Target, a bacterial CopG family transcriptional regulator: MEKRIGTALILIESKESVHILNDIISKHSVIIIGRQGLPRGNGQSIISLVLEGTTDEIGSLTGQLGRLKGLQVKSVVLKNKKNDENY

Starting nanobody binder, numbered sequentially along its chain: QVQLVESGGGLVQAGGSLRLSCAASGSISKILEMGWYRQAPGKQRELVAAIFIDGSTDYGDFVKGRFTISRGNAKNTVYLQMNSLSVEDTAVYYCAAYALTRSGGLEYYWGQGTQVTVSS

A model of the two together, with the target as the first chain:
């Protein structure tokens, strides 16, 4: 239930999954509060996402992207101090 | 800081069955996805089965209903029931988990793999 801030850095190494990527992003648009895209000279592209949502929502988006062929995805979710320091 | 331990692989005759299991442990805040990938010699690693936090599943096309992924009663444990095995299923099977760690990382973690060999 608690909303968190996260990010996803996406390197598009080939175009084979781009239509699926766009569909996944569209379906999660509510949690995407920022998006940047940069083309690369070697045929690759970069997408950076700033996310605000529950860990379930952020994980659904980033996990679906991370399984796609032709992409690299790395993500971080910022800590909530009280909740992430359990023993 | 997430460790995956696989078990259940081995040698089996064509038409037979195996059950693989995987348990995840470590500095885990939440597991969003667990599943199985496989890699045969000279081939790329491919999805076998995944189960997501909402209980939904995804299977590789080659599975054709023969395999079933499920969660165990033990925390962070998944099983792969593999039925009607054929020689083409021979591969190293890797457990994978998409996990949020207590440090805030959101990454795939991989087990060491377990060999499945199907003899004719």
């Amino acid at each position: 239930m608690e909303k968190r801030i996260g990010t996803a850095l996406i390197l598009i190494e080939s175009k084979e999954s781009v239509h699926i990527l766009n569909d996944i992003i569209s379906k999660h648009s509510v949690i995407i509060i920022g998006r940047q895209g940069l083309p690369r000279g070697n045929g690759q592209s970069i997408i950076s996402l700033v996310l605000e949502g529950t860990t379930d929502e952020i994980g659904s988006l980033t996990g679906q992207l991370g399984r796609l062929k032709g992409l690299q995805v790395k993500s971080v979710v910022l800590k909530n101090k009280k909740n992430d320091e359990n023993y | 800081q997430v460790q995956l331990v696989e078990s259940g692989g081995g040698l089996v005759q064509a038409g037979g069955s195996l059950r693989l299991s995987c348990a995840a442990s470590g500095s885990i805040s939440k597991i969003l996805e667990m599943g199985w990938y496989r890699q045969a010699p000279g081939k790329q690693r491919e999805l076998v089965a995944a189960i997501f936090i909402d209980g939904s599943t995804d299977y590789g096309d080659f599975v054709k209903g023969r395999f079933t992924i499920s969660r165990g009663n033990a925390k962070n444990t998944v099983y792969l029931q593999m039925n009607s095995l054929s020689v083409e299923d021979t591969a190293v099977y890797y457990c994978a988990a998409y996990a949020l760690t207590r440090s805030g990382g959101l990454e795939y973690y991989w087990g060491q793999g377990t060999q499945v060999t199907v003899s004719s």

All structures and binding outcomes here are model predictions, so experiments might show something different.

## Candidate 1

The binder's D58 forms a salt bridge with target R67, and its L106 rests against target S75 and V77. Is D to E at position 58, with L to Y at 106, an improvement over the start?

Prediction: No, it's a step backward, and the start remains the running best. No reliable binding pose emerges to explain why.

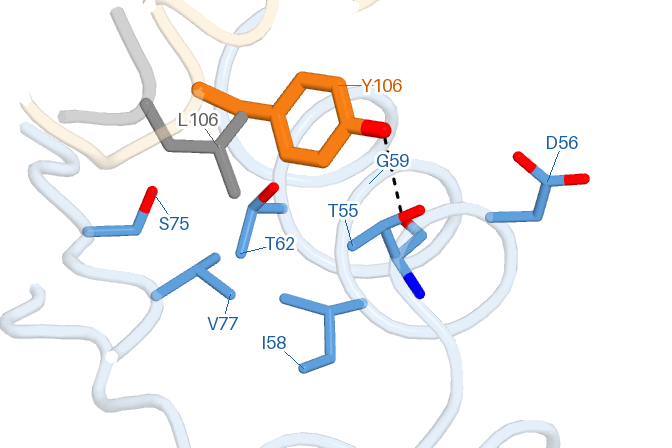
L to Y at position 106, with the old side chain gray, the new one orange, and target residues including S75 and V77 blue. The close-ups each come from a single predicted structure, whose polar contacts are dashed; a bond that most other predictions lack is treated as absent in the text.

## Candidate 2

The binder's L100 touches target T55 and V77, while its Y108 lies against target G66 and R67 and hydrogen-bonds to the G63 backbone. Would L to K at position 100, with Y to E at 108, tighten or loosen the grip?

Prediction: Loosen it. The pose is uncertain, but both mutations put charge where nonpolar packing may be needed.

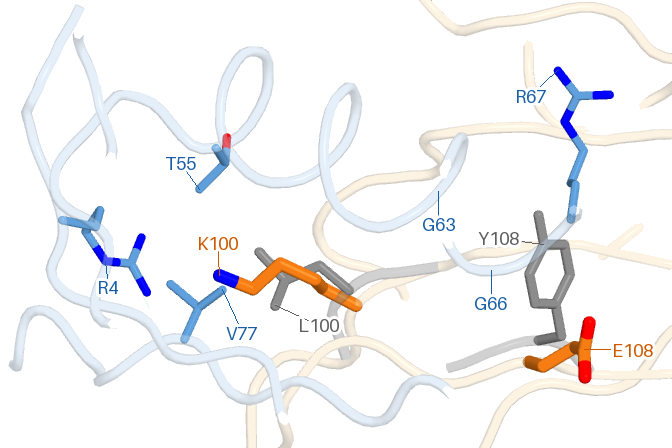
L to K at position 100 and Y to E at 108, overlaid on the earlier pose, with target T55, V77 and R67.

## Candidate 3

The binder's D58 pairs with target R67, and its G104 bonds backbone to backbone with target V77. Weaker or stronger: the binder with D to E at position 58 and G to K at 104?

Prediction: Weaker, with no dependable pose. Both candidates carrying E58 fall behind, but neither isolates it.

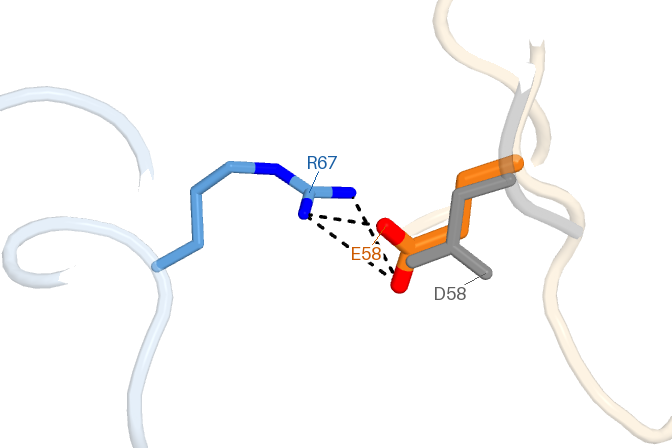
D to E at position 58, with target R67.

## Candidate 4

The binder's L32 touches target G59, its L100 meets target T55 and V77, and its S103 grazes target K79. Does L to E at positions 32 and 100, plus S to T at 103, improve on the running best?

Prediction: No, it's a step backward. The placement is unclear, though burying carboxylates where leucines sat is probably costly.

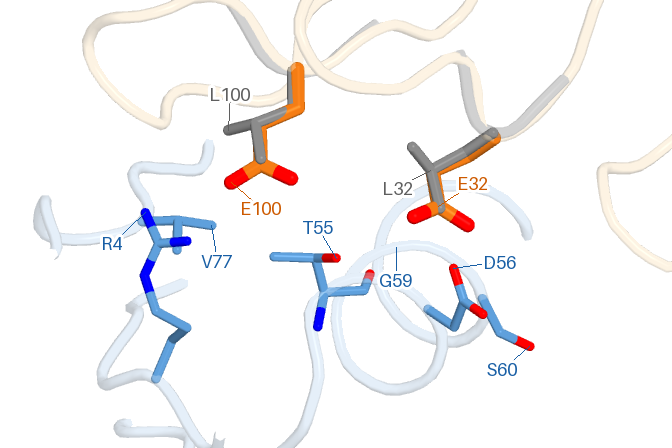
L to E at positions 32 and 100, overlaid on the earlier pose, with target T55, G59 and V77.

## Candidate 5

In the binder's CDR3 loop, G105 and E107 only brush target S75 and K74, respectively. Would G to I at position 105, with E to D at 107, tighten or loosen the grip?

Prediction: Tighten it, making this the running best. D107 settles against target K74 in a salt bridge, while I105 skims target S75 and V76. The shorter acid may position its charge better, although either mutation could contribute.

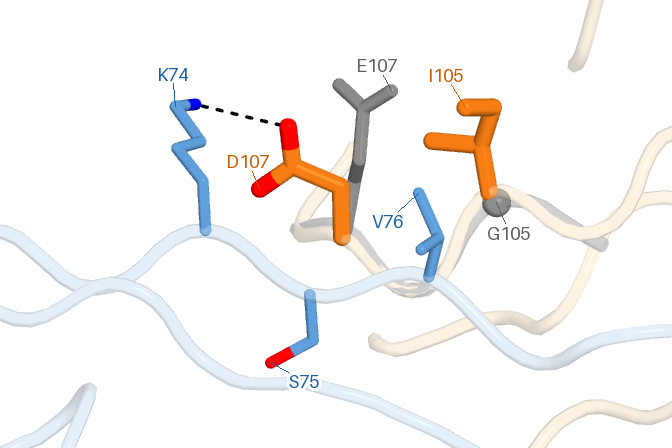
G to I at position 105 and E to D at 107, with target K74, S75 and V76.

## Candidate 6

E33, in the binder's CDR1, makes a salt bridge with target R67. Weaker or stronger: the binder with E to P at position 33?

Prediction: Neither, so E33 stays. Proline hardly reaches R67, suggesting that this salt bridge is dispensable or its loss is offset.

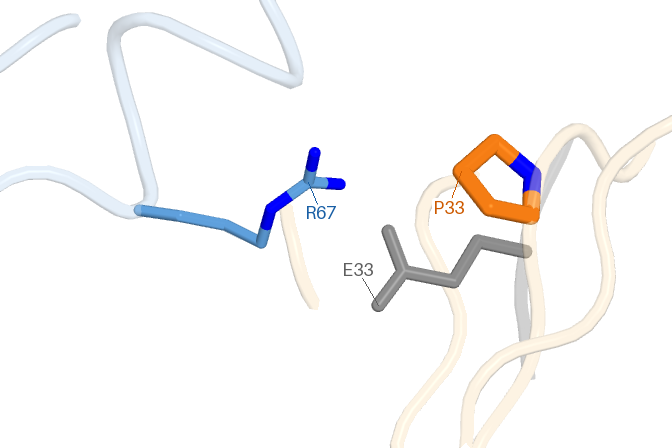
E to P at position 33, with target R67.

## Candidate 7

The binder's F52 and R102 graze target R67 and K79, respectively, and its L106 lies against target S75 and V77. Is F to D at position 52, with R to Q at 102 and L to S at 106, an improvement?

Prediction: No, it's a large step backward, without a reliable pose. Lost nonpolar bulk at 106 is one possible cause.

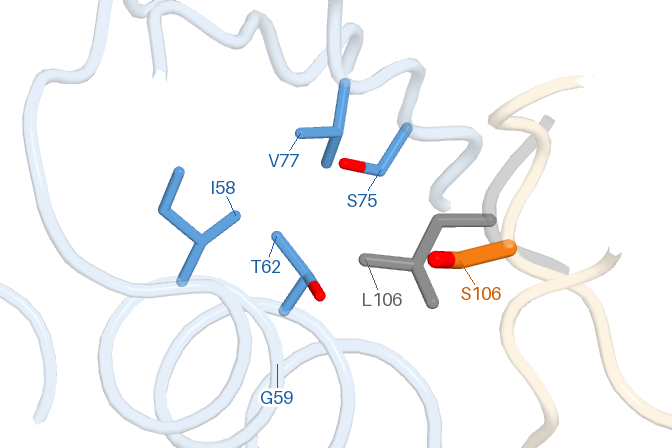
L to S at position 106, with target I58, S75 and V77.

## Candidate 8

The binder's E33 pairs with target R67, while its A50 has no lasting target contact. Would E to R at position 33, with A to V at 50, tighten or loosen the grip?

Prediction: Loosen it. Binder R33 and Y98 gain hydrogen bonds to the target backbone at G59 and G63, respectively, but R33 brings positive charge near R67. Repulsion may outweigh those bonds. V50 still makes no steady contact.

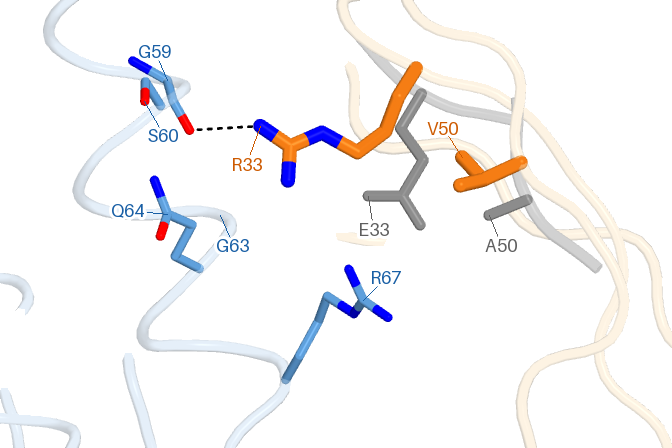
E to R at position 33 and A to V at 50, with target G59, G63 and R67.

## Candidate 9

The binder's L106 touches target S75 and V77 and shares a backbone hydrogen bond with S75. Weaker or stronger: the binder with L to M at position 106?

Prediction: Stronger, and M106 joins the running best. It keeps the backbone bond and V77 contact while reaching I58 and G59 on the target helix. Flexible, unbranched methionine probably fits better between helix and strand. Elsewhere, binder Q44 gains a hydrogen bond to target K69.

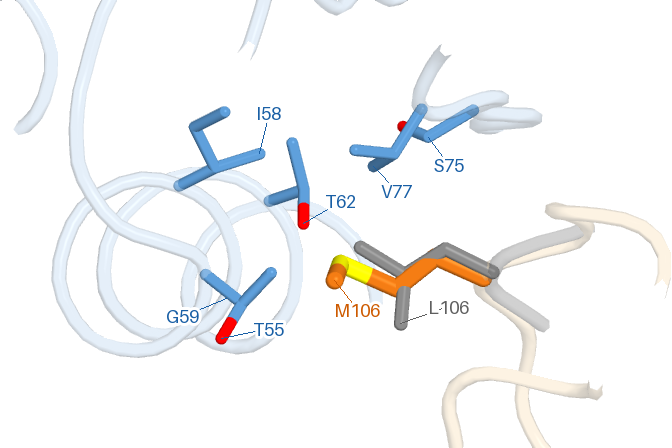
L to M at position 106, with target I58, G59, S75 and V77.

## Candidate 10

The binder's K30 and D107 form salt bridges with target D56 and K74, respectively, and its Y98 covers target G59, T62 and G63. Is K to Y at position 30, with Y to Q at 98 and D to Y at 107, an improvement?

Prediction: No, it's a major setback. No trustworthy pose emerges, but removing these charges and the ring at 98 plausibly costs both attraction and packing.

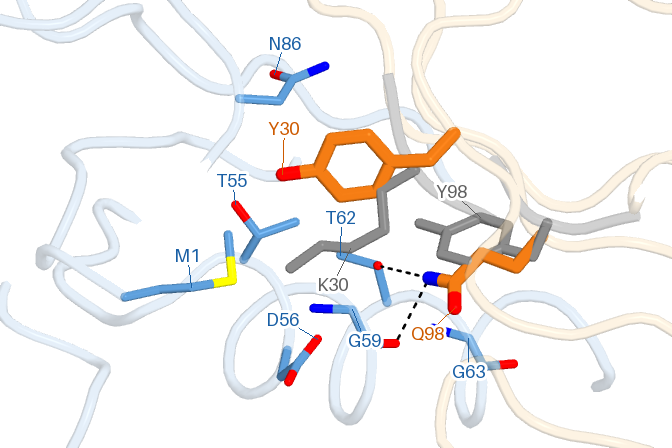
K to Y at position 30 and Y to Q at 98, with target T55, D56 and T62.

## Candidate 11

The binder's Y98 lies over target G59, T62 and G63, hydrogen-bonding to T62. Would Y to H at position 98 tighten or loosen the grip?

Prediction: Neither, likely, and the running best is unchanged. Histidine keeps the G59 contact and T62 bond, so a smaller polar ring seems sufficient.

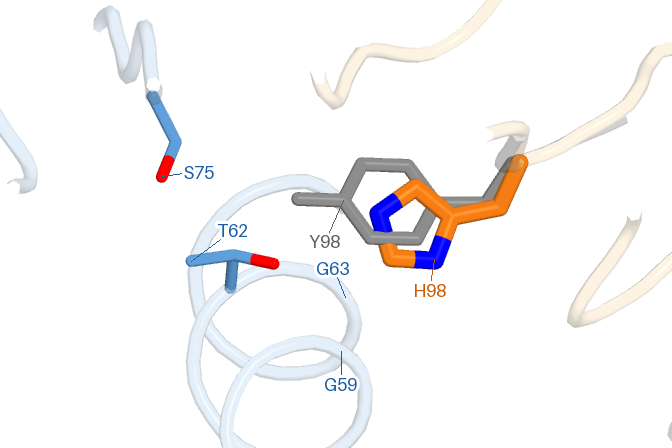
Y to H at position 98, with target G59, T62 and G63.

## Candidate 12

The binder's K30 hydrogen-bonds to target T55 and pairs with D56, while its I105 skims target S75 and V76. Weaker or stronger: the binder with K to R at position 30 and I to K at 105?

Prediction: Much weaker. R30 keeps the salt bridge but lacks the hydrogen bond, and K105 still only skims the strand. These modest contact changes do not explain so large a drop.

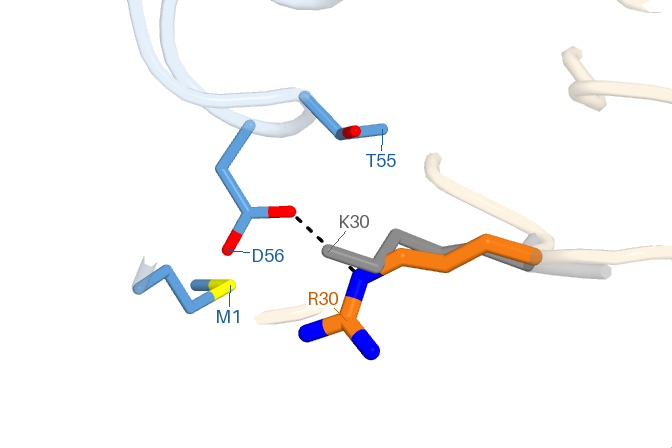
K to R at position 30, with target T55 and D56.

## Candidate 13

The binder's I53 grazes target D56, and its Y98 covers target G59, T62 and G63. Does I to S at position 53, with Y to H at 98, improve on the running best?

Prediction: No, it's on par and is not kept. S53 remains peripheral, and H98 touches G59 and T62 without the hydrogen bond, hinting that ring packing matters more.

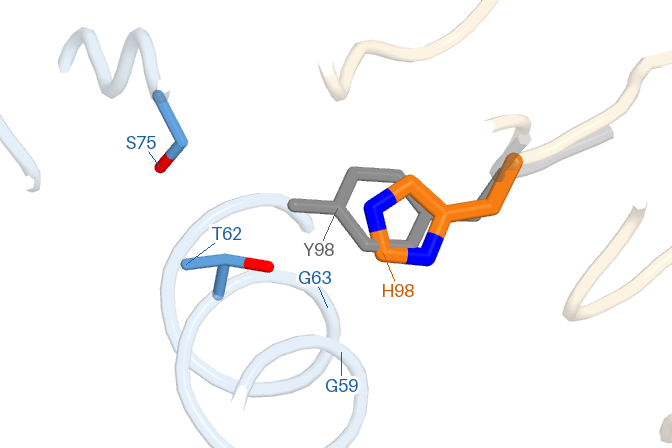
Y to H at position 98, with target G59, T62 and G63.

## Candidate 14

The binder's K30 pairs with target D56, and its D107 with target K74. Would K to S at position 30, with D to Y at 107, tighten or loosen the grip?

Prediction: Loosen it greatly, leaving the pose uncertain. Neither replacement can form a salt bridge, which suggests that at least one of these pairings matters.

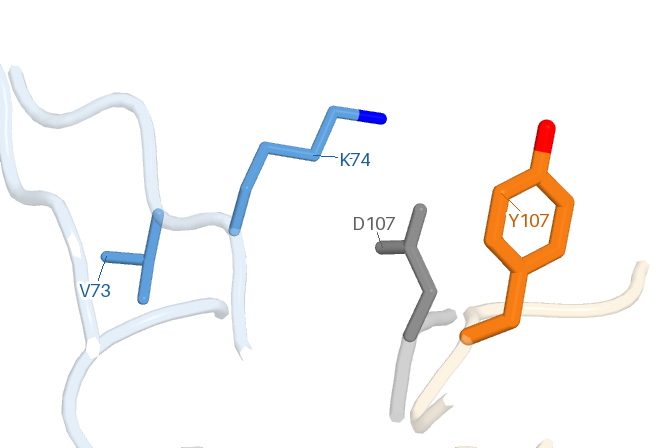
D to Y at position 107, with target V73 and K74.

## Candidate 15

The binder's L32 touches target G59, and its L100 spans target T55 and V77. Weaker or stronger: the binder with L to I at position 32 and L to N at 100?

Prediction: Much weaker. I32 still meets G59, but N100 loses V77, perhaps because a polar amide suits valine poorly. Binder K30 also loses its hydrogen bond to target T55, and binder Y108 its packing against target R67.

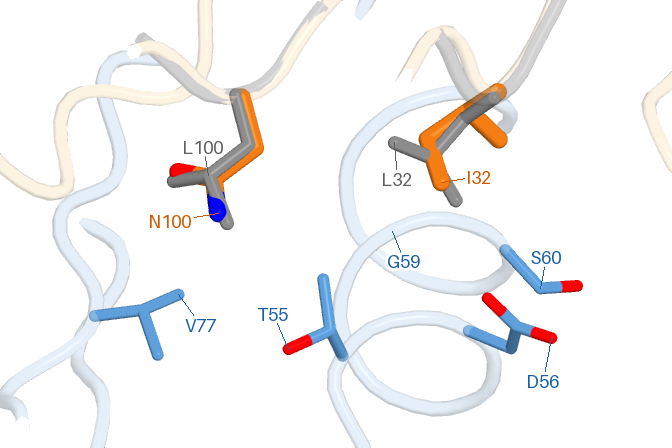
L to I at position 32 and L to N at 100, with target T55, G59 and V77.

## Candidate 16

The binder's K30 engages target T55 and D56, and its Y98 covers target G59, T62 and G63. Is K to S at position 30, with Y to S at 98, an improvement?

Prediction: No, it's a long step backward. The pose is unresolved, but serine is probably too short to replace either side chain.

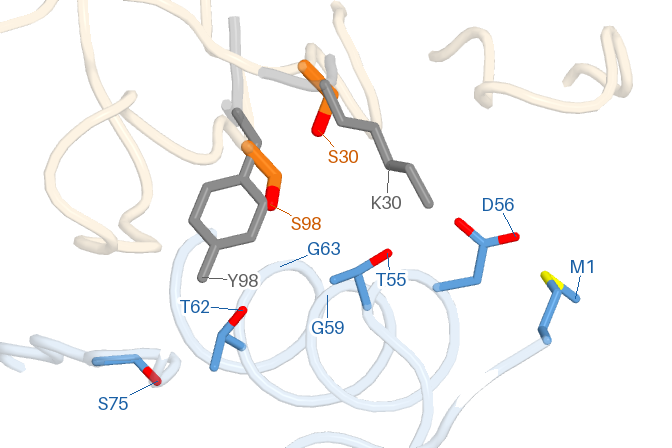
K to S at position 30 and Y to S at 98, with target D56, G59 and T62.

## Candidate 17

The binder's L32 rests on target G59. Would L to F at position 32 tighten or loosen the grip?

Prediction: Neither, likely, so the running best stands. F32 keeps G59, and both it and binder M106 now reach target T55, while binder L100 touches target Y87. The extra contact brings no clear gain.

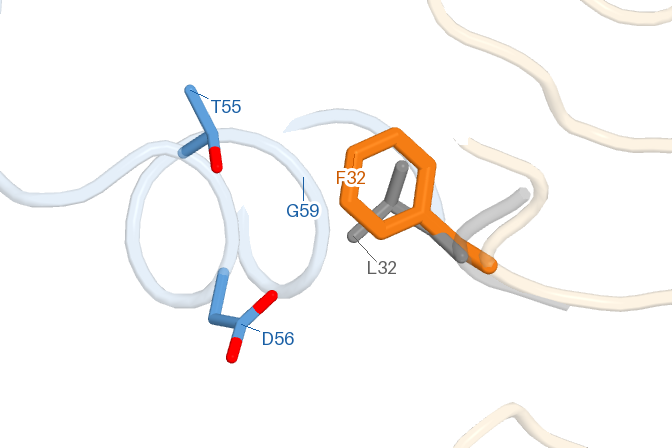
L to F at position 32, with target T55, D56 and G59.

## Candidate 18

The binder's L32 and Y98 sit against the target helix around G59. Its Y108 covers target G63, G66 and R67, hydrogen-bonding to R67 and the G63 backbone. Weaker or stronger: the binder with L to F at position 32, Y to H at 98 and Y to F at 108?

Prediction: Stronger, and all three enter the running best. F32 adds target T55, H98 preserves tyrosine's contacts, and F108 keeps its packing without the hydrogen bonds. Binder M106 trades target V77 for T62, and binder K30 loses its T55 hydrogen bond. F32 and H98 are each neutral alone, so the gain may come from F108 or from the rings fitting better together.

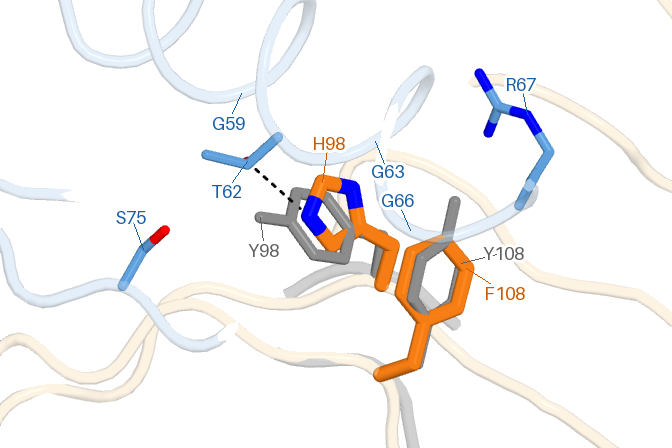
Y to H at position 98 and Y to F at 108, with target T62, G63, G66 and R67.

## Candidate 19

The binder's G104 bonds to the backbone of target V77, and its F108 covers target G63, G66 and R67. Is G to M at position 104, with F to Q at 108, an improvement?

Prediction: No, it's a large step backward. M104 keeps the backbone bond and leans on target V77 and K79, but Q108 has no stable contact, and binder L100 loses V77. Losing the ring against the helix is a plausible cause, though not isolated.

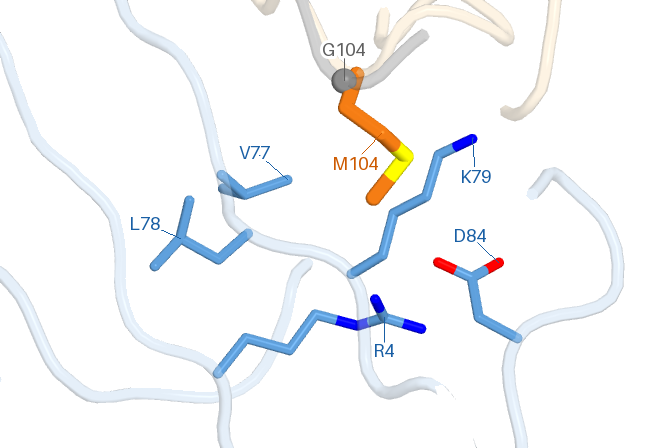
G to M at position 104, with target V77 and K79.

## What the predictions favor

Candidate 18 is the overall best, predicted to bind far better than the start: QVQLVESGGGLVQAGGSLRLSCAASGSISKIFEMGWYRQAPGKQRELVAAIFIDGSTDYGDFVKGRFTISRGNAKNTVYLQMNSLSVEDTAVYYCAAHALTRSGIMDFYWGQGTQVTVSS

It carries I105 and D107 from candidate 5, M106 from candidate 9, and its own F32, H98 and F108. Its interface is modelled with confidence.

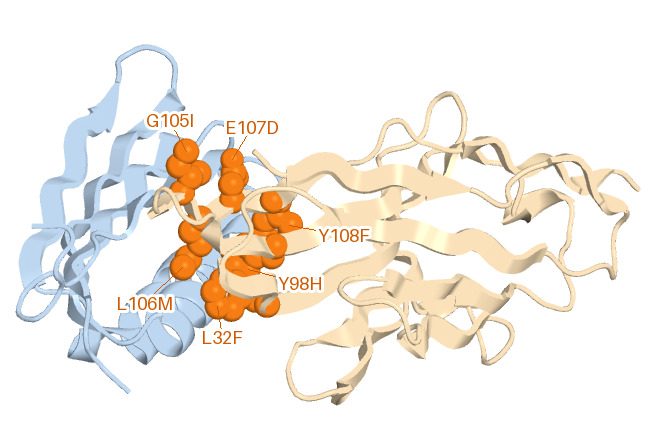
The final complex, with the target pale blue, the binder pale orange, and side chains that differ from the start as orange spheres.

The predictions favor rings at binder positions 98 and 108, probably because target G59, G63 and G66 leave a flat helix surface. Histidine or tyrosine serves at 98, position 108 needs no hydroxyl, and 32 accepts leucine or phenylalanine. Nonpolar binder L100 and M106 span the target's helix and strand, with methionine the only gain traced to a single mutation. The binder backbone at 104 and 106 bonds to target V77 and S75.

Around this core, the favored design pairs binder K30 with target D56 and binder D107 with target K74, while the binder's E33 appears replaceable. Combined mutations make individual blame uncertain, but the predictions argue against charged or polar replacements for L100, serine at 106, losing the rings at 98 or 108, removing the charges at 30 and 107 together, and placing positive charge beside target R67.